# Shaping a nanobody against the toxin RelE

How does a binder grip a surface where exposed strand backbone and oily side chains lie among charged residues? Burying the oily parts is favorable, but every polar group that loses its water needs a new partner. That is the problem at this site on archaeal RelE, the mRNA-degrading toxin of the RelBE toxin-antitoxin system.

Target sequence: MSYNVLLAEDAREYVSALDEKSTRIIKENLRKLAEEPYPRPGAGSGDREKLTVDGEEIYRLHIGRTHTAFYDVLEELEEVRVVEIVDIDEAHKRYG

Starting nanobody sequence: QVQLVESGGGLVQPGGSLRLSCVASGFFPLDLDNLSMGWFRQAPGKEREGLSRISMGSDGATSYSDSVKGRFTISRDNAKNTVYLQMNSLKPEDTAVYYCARERPRPHTGTTFEYWGQGTQVTVSS

Predicted structure:
């Protein structure tokens, strides 16, 4: 409720290649970032993580067993910017 | 980075027509309901004036200022992330820089136009 969730071109392209059911699931999960983009210890499903890649912070949201969204939080703009969405196999290659 | 780029401006005679385009790129809202894009203009020495607004959501609702109603038509193509302004029956007083803008939603306050293009010049002159 306090953040606008935005998709980069790559993330939009990923969603556009999915069927209607998968699109609905991804959008419902991304809406959760509008209210709480940060991981919270002991709360929720534990589906959000903070990562450090090359000295920069990025966040990831696990969506079911198949999709992972990578995003930045821009507090000054009250935006969550989803930079990329990948399948779970690709996420494991990048981060184990 | 959210970017809006206008095109289609130029020189036209009174009574003529122009069609402006605005292409959005960068980051796009997850949900388009309750978001609008609009056209504004600013003539030298005058304050910026809102001309038309179109909902990017499913209803596609439009509105127009009295100064352009009946002469200008706003439309959109969501697949191309583009809005248009068809300007007919142009008058010298329509001469201005025309700007495209997009709202940024605020969940507990109203929305405001916060993303702006660089503008395109429209000149109506003999």
């Amino acid at each position: 409720m306090s953040y606008n969730v935005l998709l980069a071109e790559d993330a939009r392209e990923y969603v556009s290649a999915l069927d209607e059911k998968s699109t609905r699931i991804i959008k419902e999960n991304l809406r959760k970032l509008a209210e709480e983009p940060y991981p919270r210890p002991g709360a929720g499903s534990g589906d959000r993580e903070k990562l450090t890649v090359d000295g920069e912070e990025i966040y990831r949201l696990h969506i079911g067993r198949t999709h992972t969204a990578f995003y930045d939080v821009l507090e000054e703009l009250e935006e969550v910017r989803v930079v990329e969405i990948v399948d779970i196999d690709e996420a494991h290659k990048r981060y184990g | 980075q959210v970017q809006l780029v206008e095109s289609g401006g130029g020189l036209v005679q009174p009574g003529g027509s122009l069609r402006l385009s605005c292409v959005a790129s960068g980051f796009f809202p997850l949900d388009l309901d309750n978001l609008s894009m609009g056209w504004f203009r600013q003539a030298p020495g005058k304050e910026r004036e809102g001309l038309s607004r179109i909902s990017m959501g499913s209803d596609g609702a439009t509105s127009y200022s009295d100064s352009v109603k009946g002469r200008f038509t706003i439309s959109r193509d969501n697949a191309k992330n583009t809005v248009y302004l068809q300007m007919n029956s142009l008058k010298p007083e329509d001469t201005a820089v025309y700007y495209c803008a997009r709202e940024r939603p605020r969940p507990h306050t109203g929305t405001t136009f916060e993303y702006w293009g660089q503008g395109t010049q429209v000149t109506v002159s003999s």

All structures here are computer models, and all effects on binding are predicted from them rather than measured. Numbering is sequential along each chain, not by an antibody scheme. Each change is made to the working design, meaning the best nanobody so far, and is kept only where stated.

## G26D and P29A

In the binder's CDR1 loop, G26 grazes target L7, A8 and E9, while P29 rests on target L6. What happens with aspartate and alanine in their places?

Predicted binding is reduced, and the model finds no reliable placement. Glycine allows unusual backbone angles and proline restricts them, so either change may disturb the loop.

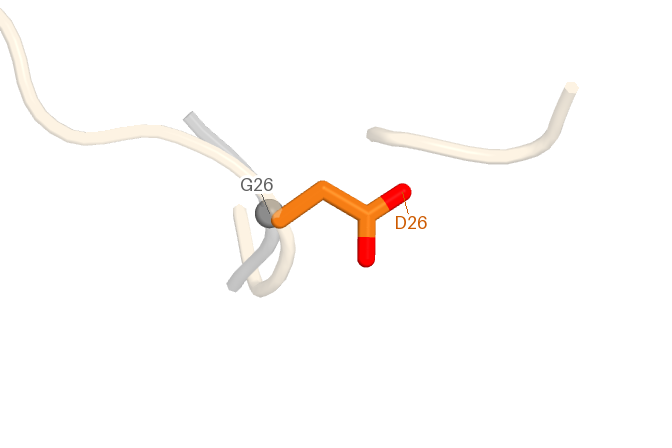
G26D, with the old residue gray and the new one orange; target residues, blue in other close-ups, are too distant to be drawn. The close-ups each come from a single predicted structure, whose polar contacts are dashed; the text follows the consensus of the predictions, so the two can differ.

## R106H

In CDR3, R106 forms a salt bridge with target E78. Can a shorter, mostly neutral histidine stand in?

Predicted binding is essentially unchanged, and the working design keeps R106. The histidine makes no lasting contact, which suggests that this bridge contributes little.

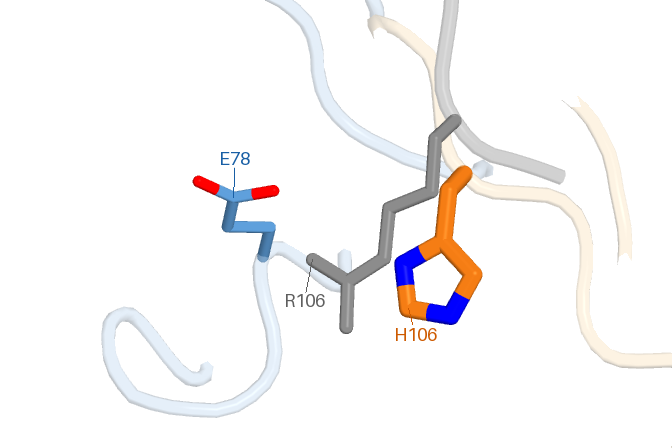
R106H beside target E78.

## G26M and P105T

G26 skims target L7, A8 and E9, and P105 in CDR3 lies against target N4. How do methionine and threonine fare?

They bring a large predicted loss. With no dependable model of the complex, contacts cannot show which change is responsible.

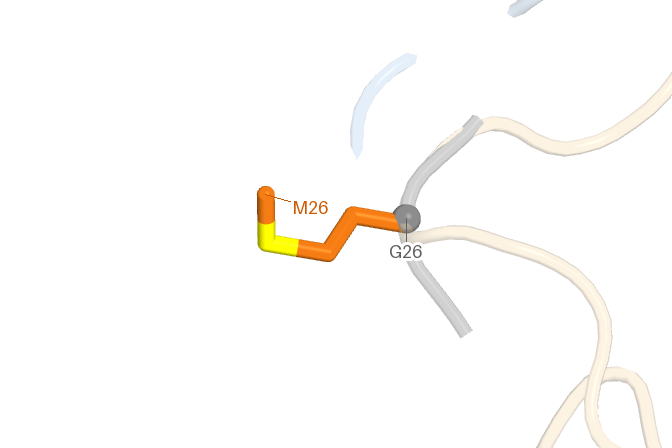
G26M, with no target residue near enough to draw.

## P29A, P105R and R106G

These three binder residues meet target L6, N4 and E78, respectively. What if both prolines go and the arginine moves back one position?

This design is a poorer predicted binder, with no clear docking position. Removing prolines while adding glycine may loosen the loops, though the three effects cannot be separated.

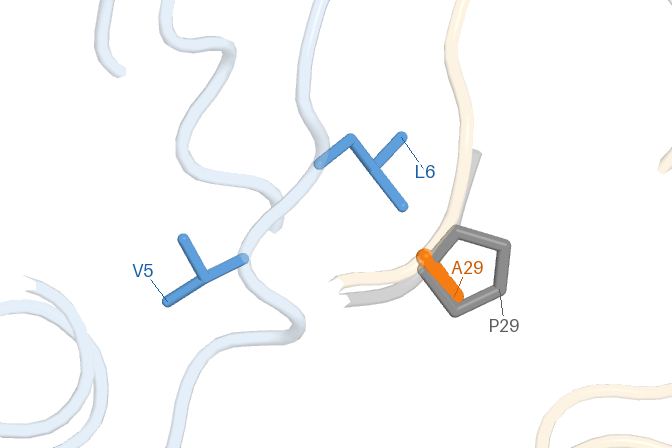
P29A near target V5 and L6.

## L30W and P107Y

Binder L30 in CDR1 hydrogen-bonds backbone to backbone with target V5 and nestles among target V5, L7, K27, L30 and R31. P107 in CDR3 just brushes target S2. Do large aromatics suit these positions?

The pair is predicted to diminish binding sharply. No convincing complex emerges, perhaps because tryptophan is too bulky for the leucine's niche.

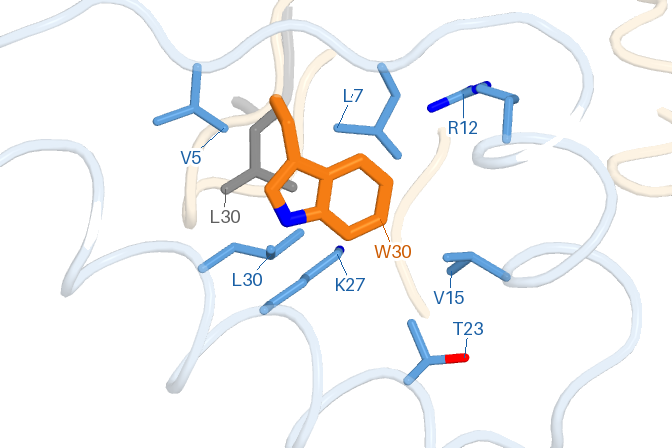
L30W among target V5, L7, R12, V15, T23, K27 and L30.

## L30H and Y115F

Binder L30 occupies that same niche, while Y115 in CDR3 hydrogen-bonds to target E79. What follows when the first becomes polar and the second loses its hydroxyl?

Predicted binding is greatly reduced, and the binder's placement is uncertain. Histidine is plausibly a poor match for nonpolar neighbors, although the missing hydroxyl may also matter.

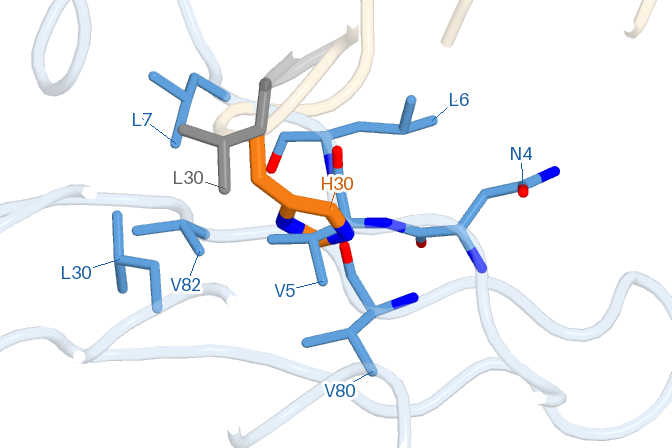
L30H laid onto the working design's pose, with target residues including V5, L7 and L30.

## P105Y

Binder P105 sits against target N4. Does a much larger tyrosine make a difference?

Predicted binding stays about level, so the change is not kept. Y105 hydrogen-bonds to target N4 through its backbone, suggesting that the side chain matters little here.

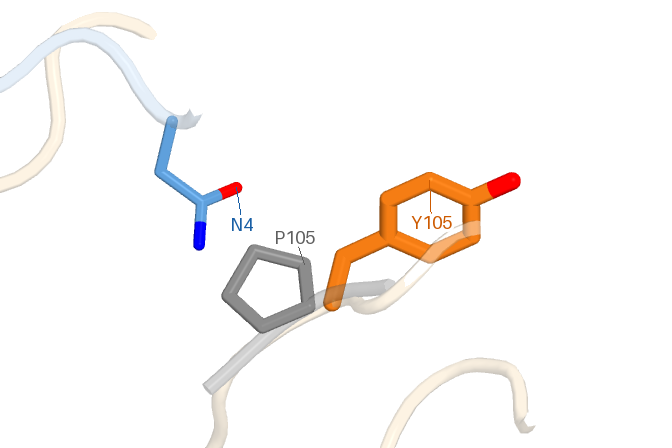
P105Y next to target N4.

## M56S and R104L

M56 in CDR2 has no regular partner. R104 in CDR3 leans on target L77, hydrogen-bonds to its backbone and forms a salt bridge with target E79. What do serine and leucine do here?

Together they are predicted to destabilize the complex, and no trustworthy pose results. Leucine cannot make arginine's polar contacts, and this design may offer nothing in return. M56S could also act indirectly.

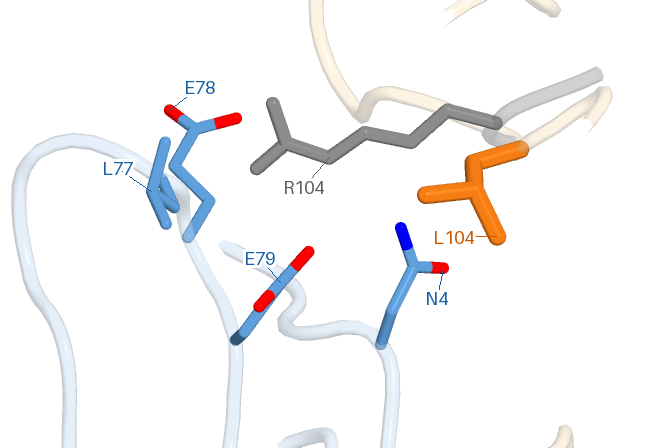
R104L with target N4, L77, E78 and E79.

## R104K

Lysine preserves the positive charge that R104 presents to target L77 and E79. Is charge enough?

The result is a predicted loss, without a well-defined pose. Arginine's contacts probably depend on its reach and its flat array of hydrogen-bond donors as well as its charge.

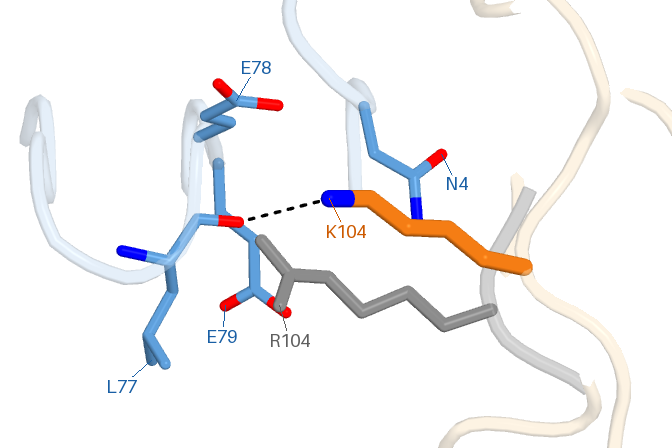
R104K with target N4, L77, E78 and E79.

## H108R

H108 in CDR3 has no consistent contact with RelE. What does a longer, positively charged arginine do?

It is predicted to boost binding greatly, and H108R enters the working design. R108 forms a salt bridge with target E75 and hydrogen-bonds to the backbones of target S2 and E75. It also lies along target E78, bonding to it through its own backbone. Nearby, binder R106 and T109 gain contacts with target E78, and P107 with target Y3. Arginine seems to anchor the loop across RelE's N-terminus and acidic patch.

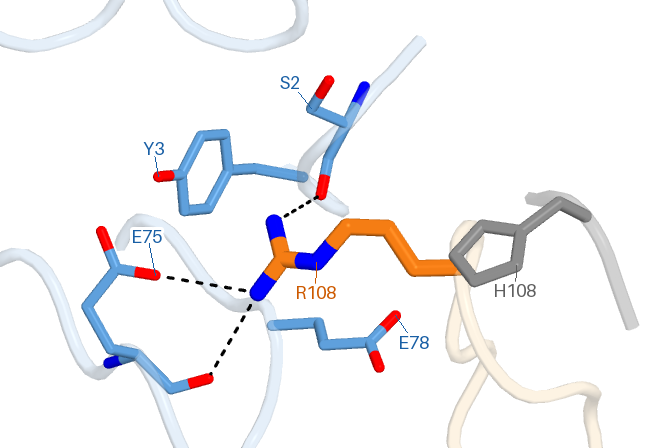
H108R with target S2, Y3, E75 and E78, the old binder laid onto the new pose.

## G26N, R108S and T109I

G26 lightly touches target L7, A8 and E9. R108 holds target S2, E75 and E78, and T109 hydrogen-bonds to that same E78. How does replacing all three turn out?

It yields a far poorer predicted binder. N26 gains a backbone bond with target E9, but S108 scarcely reaches target E78 and I109 has no stable partner. Binder P107 loses target M1 and Y3, and framework N81 loses target R12. Removal of the CDR3 anchor is the likely cause.

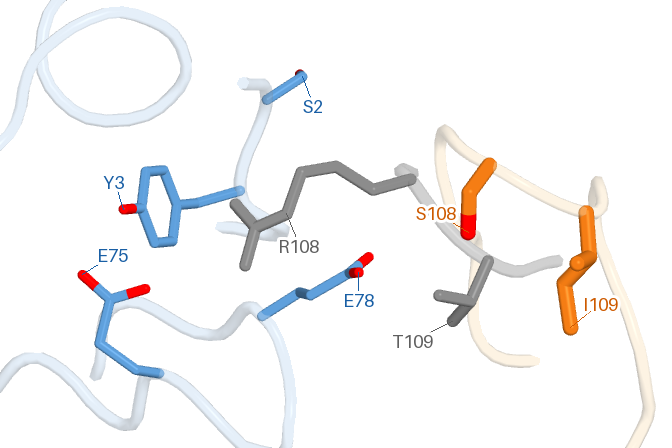
R108S and T109I with target S2, Y3, E75 and E78.

## F27Q and P107N

F27 in CDR1 covers target L6, A8 and R81, while P107 fits against target M1, S2, Y3 and E78. Can polar amides take over?

A large predicted loss follows, with no settled pose. Flexible, water-loving side chains probably cannot reproduce the packing of these rings, though either change could dominate.

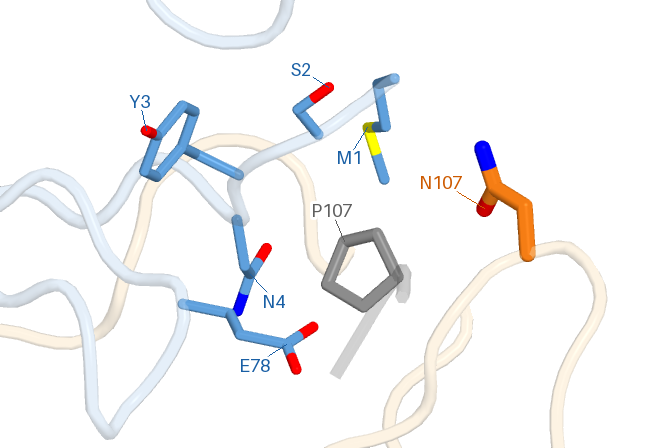
P107N laid onto the working design's pose, near target M1, S2, Y3, N4 and E78.

## P105R, R106G and T109S

P105 touches target N4. R106 now rests on target E78 and bonds to the backbone of target E76, while T109 hydrogen-bonds to target E78. What comes of reworking these neighbors of R108?

Predicted binding is improved, and all three changes join the working design. R105 and G106 make little contact, but S109 bonds to target E78 through both backbone and side chain. Binder R104, R108 and F113 gain packing on target N4, Y3 and E76, respectively. Smaller residues may let the loop settle closer. P105R and R106G earlier accompanied a predicted loss, so context appears to matter.

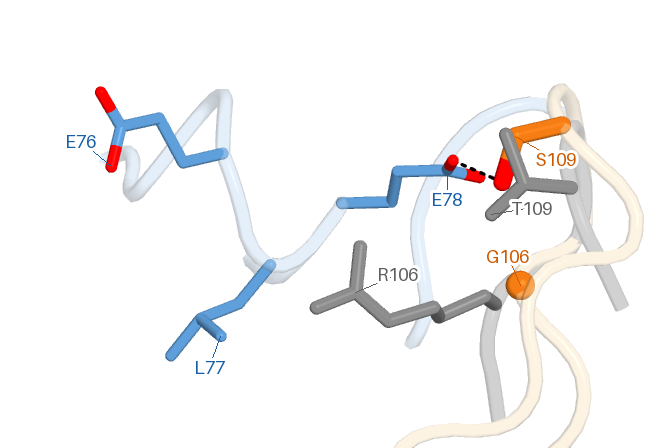
R106G and T109S beside target E76, L77 and E78.

## F27L, R102I and R108G

F27 lies over target L6, L7, A8 and R81. In CDR3, R102 lacks a steady partner, while R108 engages target S2, Y3, E75 and E78. What is the effect of shrinking all three?

The changes are predicted to destabilize the complex severely, leaving no credible pose. Losing the anchoring arginine is a likely reason, and losing the aromatic ring may add to it.

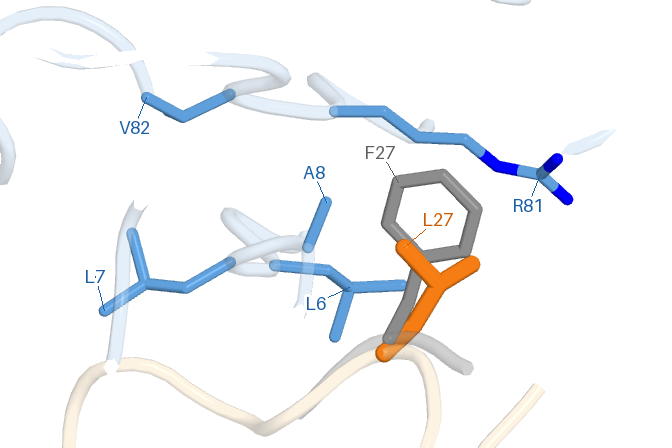
F27L with target L6, L7, A8, R81 and V82.

## P29R and F113R

P29 now only skims target N4, V5 and L6, and F113 in CDR3 presses on target E76 and L77. Does this partly acidic site welcome more arginines?

Predicted binding is much reduced. Yet R29 bonds to target N4 and touches L6, and R113 still meets target L77. Binder R105 gains a backbone bond to target N4 as R104 loses its packing there. These contacts do not explain so large a drop.

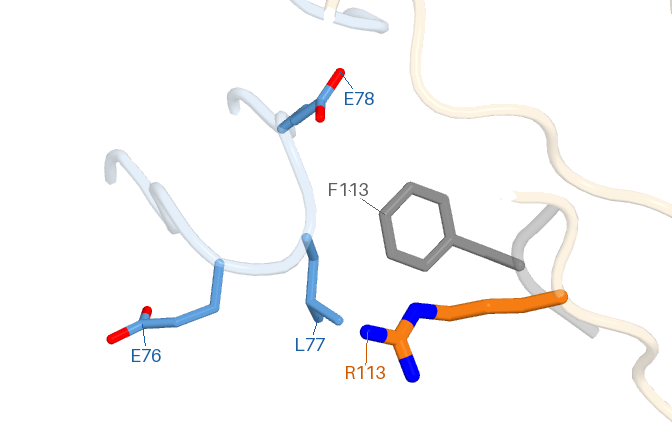
F113R near target E76, L77 and E78.

## F28W and R104L

F28 in CDR1 pairs its backbone with target L7 and rests on target E9 and R12. R104 contacts target N4, L77 and E79. What happens with a larger ring at one position and no charge at the other?

There is a predicted gain, and both changes pass into the working design. W28 keeps the backbone bond and the contact with target R12, while L104 settles against target N4 and L6. Binder G26, F27 and N34 gain contacts with target R12, V83 and N4, respectively, although binder L30 loses some packing and Y115 releases target E79.

Nonpolar packing may now offset the lost salt bridge. Neither change is tested alone, however, and R104L earlier figured in a predicted loss.

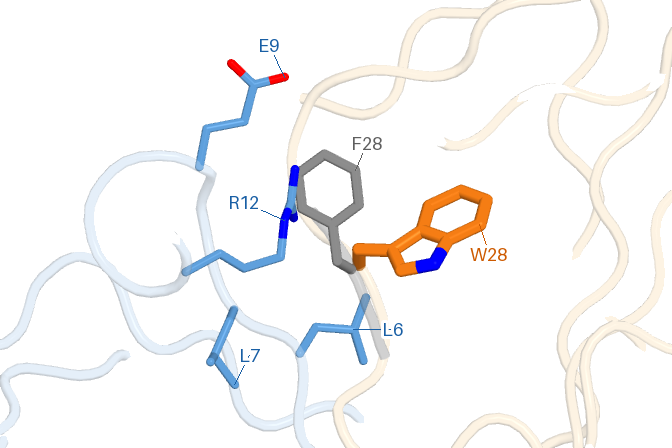
F28W with target L6, L7, E9 and R12.

## G26N, L30G and R105K

The backbones of binder G26 and R105 bond to target E9 and R12, and to target N4, respectively. Binder L30 pairs with target V5 and tucks against target L7, K27 and L30. Can asparagine, glycine and lysine serve?

The combination is predicted to diminish binding greatly, and no firm pose is found. Glycine would leave the leucine's niche empty, a plausible cause, though the other changes may contribute.

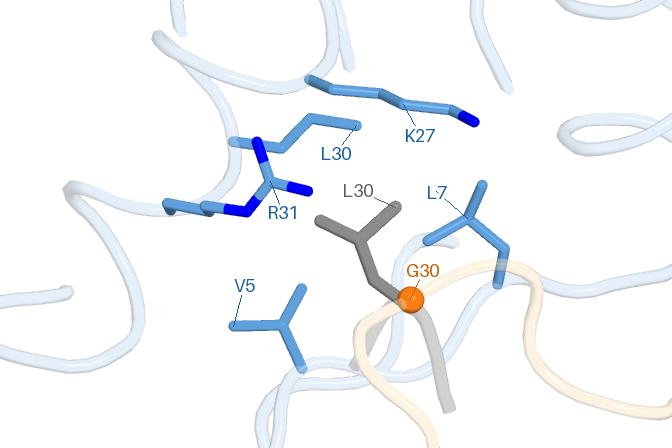
L30G laid onto the working design's pose, among target V5, L7, K27, L30 and R31.

## What the predictions favor

The best design of the series carries F28W, R104L, P105R, R106G, H108R and T109S, and is a far better predicted binder than the start.

Its sequence: QVQLVESGGGLVQPGGSLRLSCVASGFWPLDLDNLSMGWFRQAPGKEREGLSRISMGSDGATSYSDSVKGRFTISRDNAKNTVYLQMNSLKPEDTAVYYCARELRGPRSGTTFEYWGQGTQVTVSS

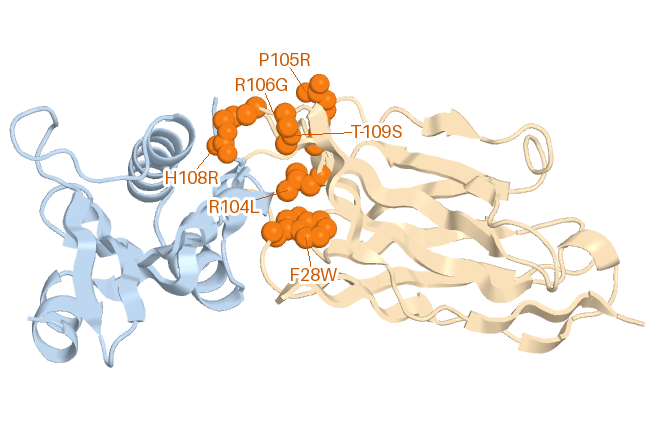
The whole complex, with RelE pale blue, the nanobody pale orange and side chains that differ from the start as orange spheres.

The predictions favor a grip in two parts. In CDR1, binder positions 28 and 30 pair with the backbone of target L7 and V5, supported by aromatics at 27 and 28 and a leucine at 30. Every design that replaces binder G26, F27, P29 or L30 shows a predicted loss, though always alongside other changes.

In CDR3, the clearest preference is arginine at 108, reaching target S2, E75 and E78. It is flanked by proline at 107 and a small hydroxyl side chain at 109. Positions 105 and 106 are more tolerant, and 104 takes arginine or, in a suitable context, leucine.

The predictions argue against shortening R108, putting lysine at 104, or placing a bulky, polar or tiny residue at 30. They also discourage adding positive charge indiscriminately, as at 29 and 113 together: arginine is most favored where it reaches both an acid and backbone partners.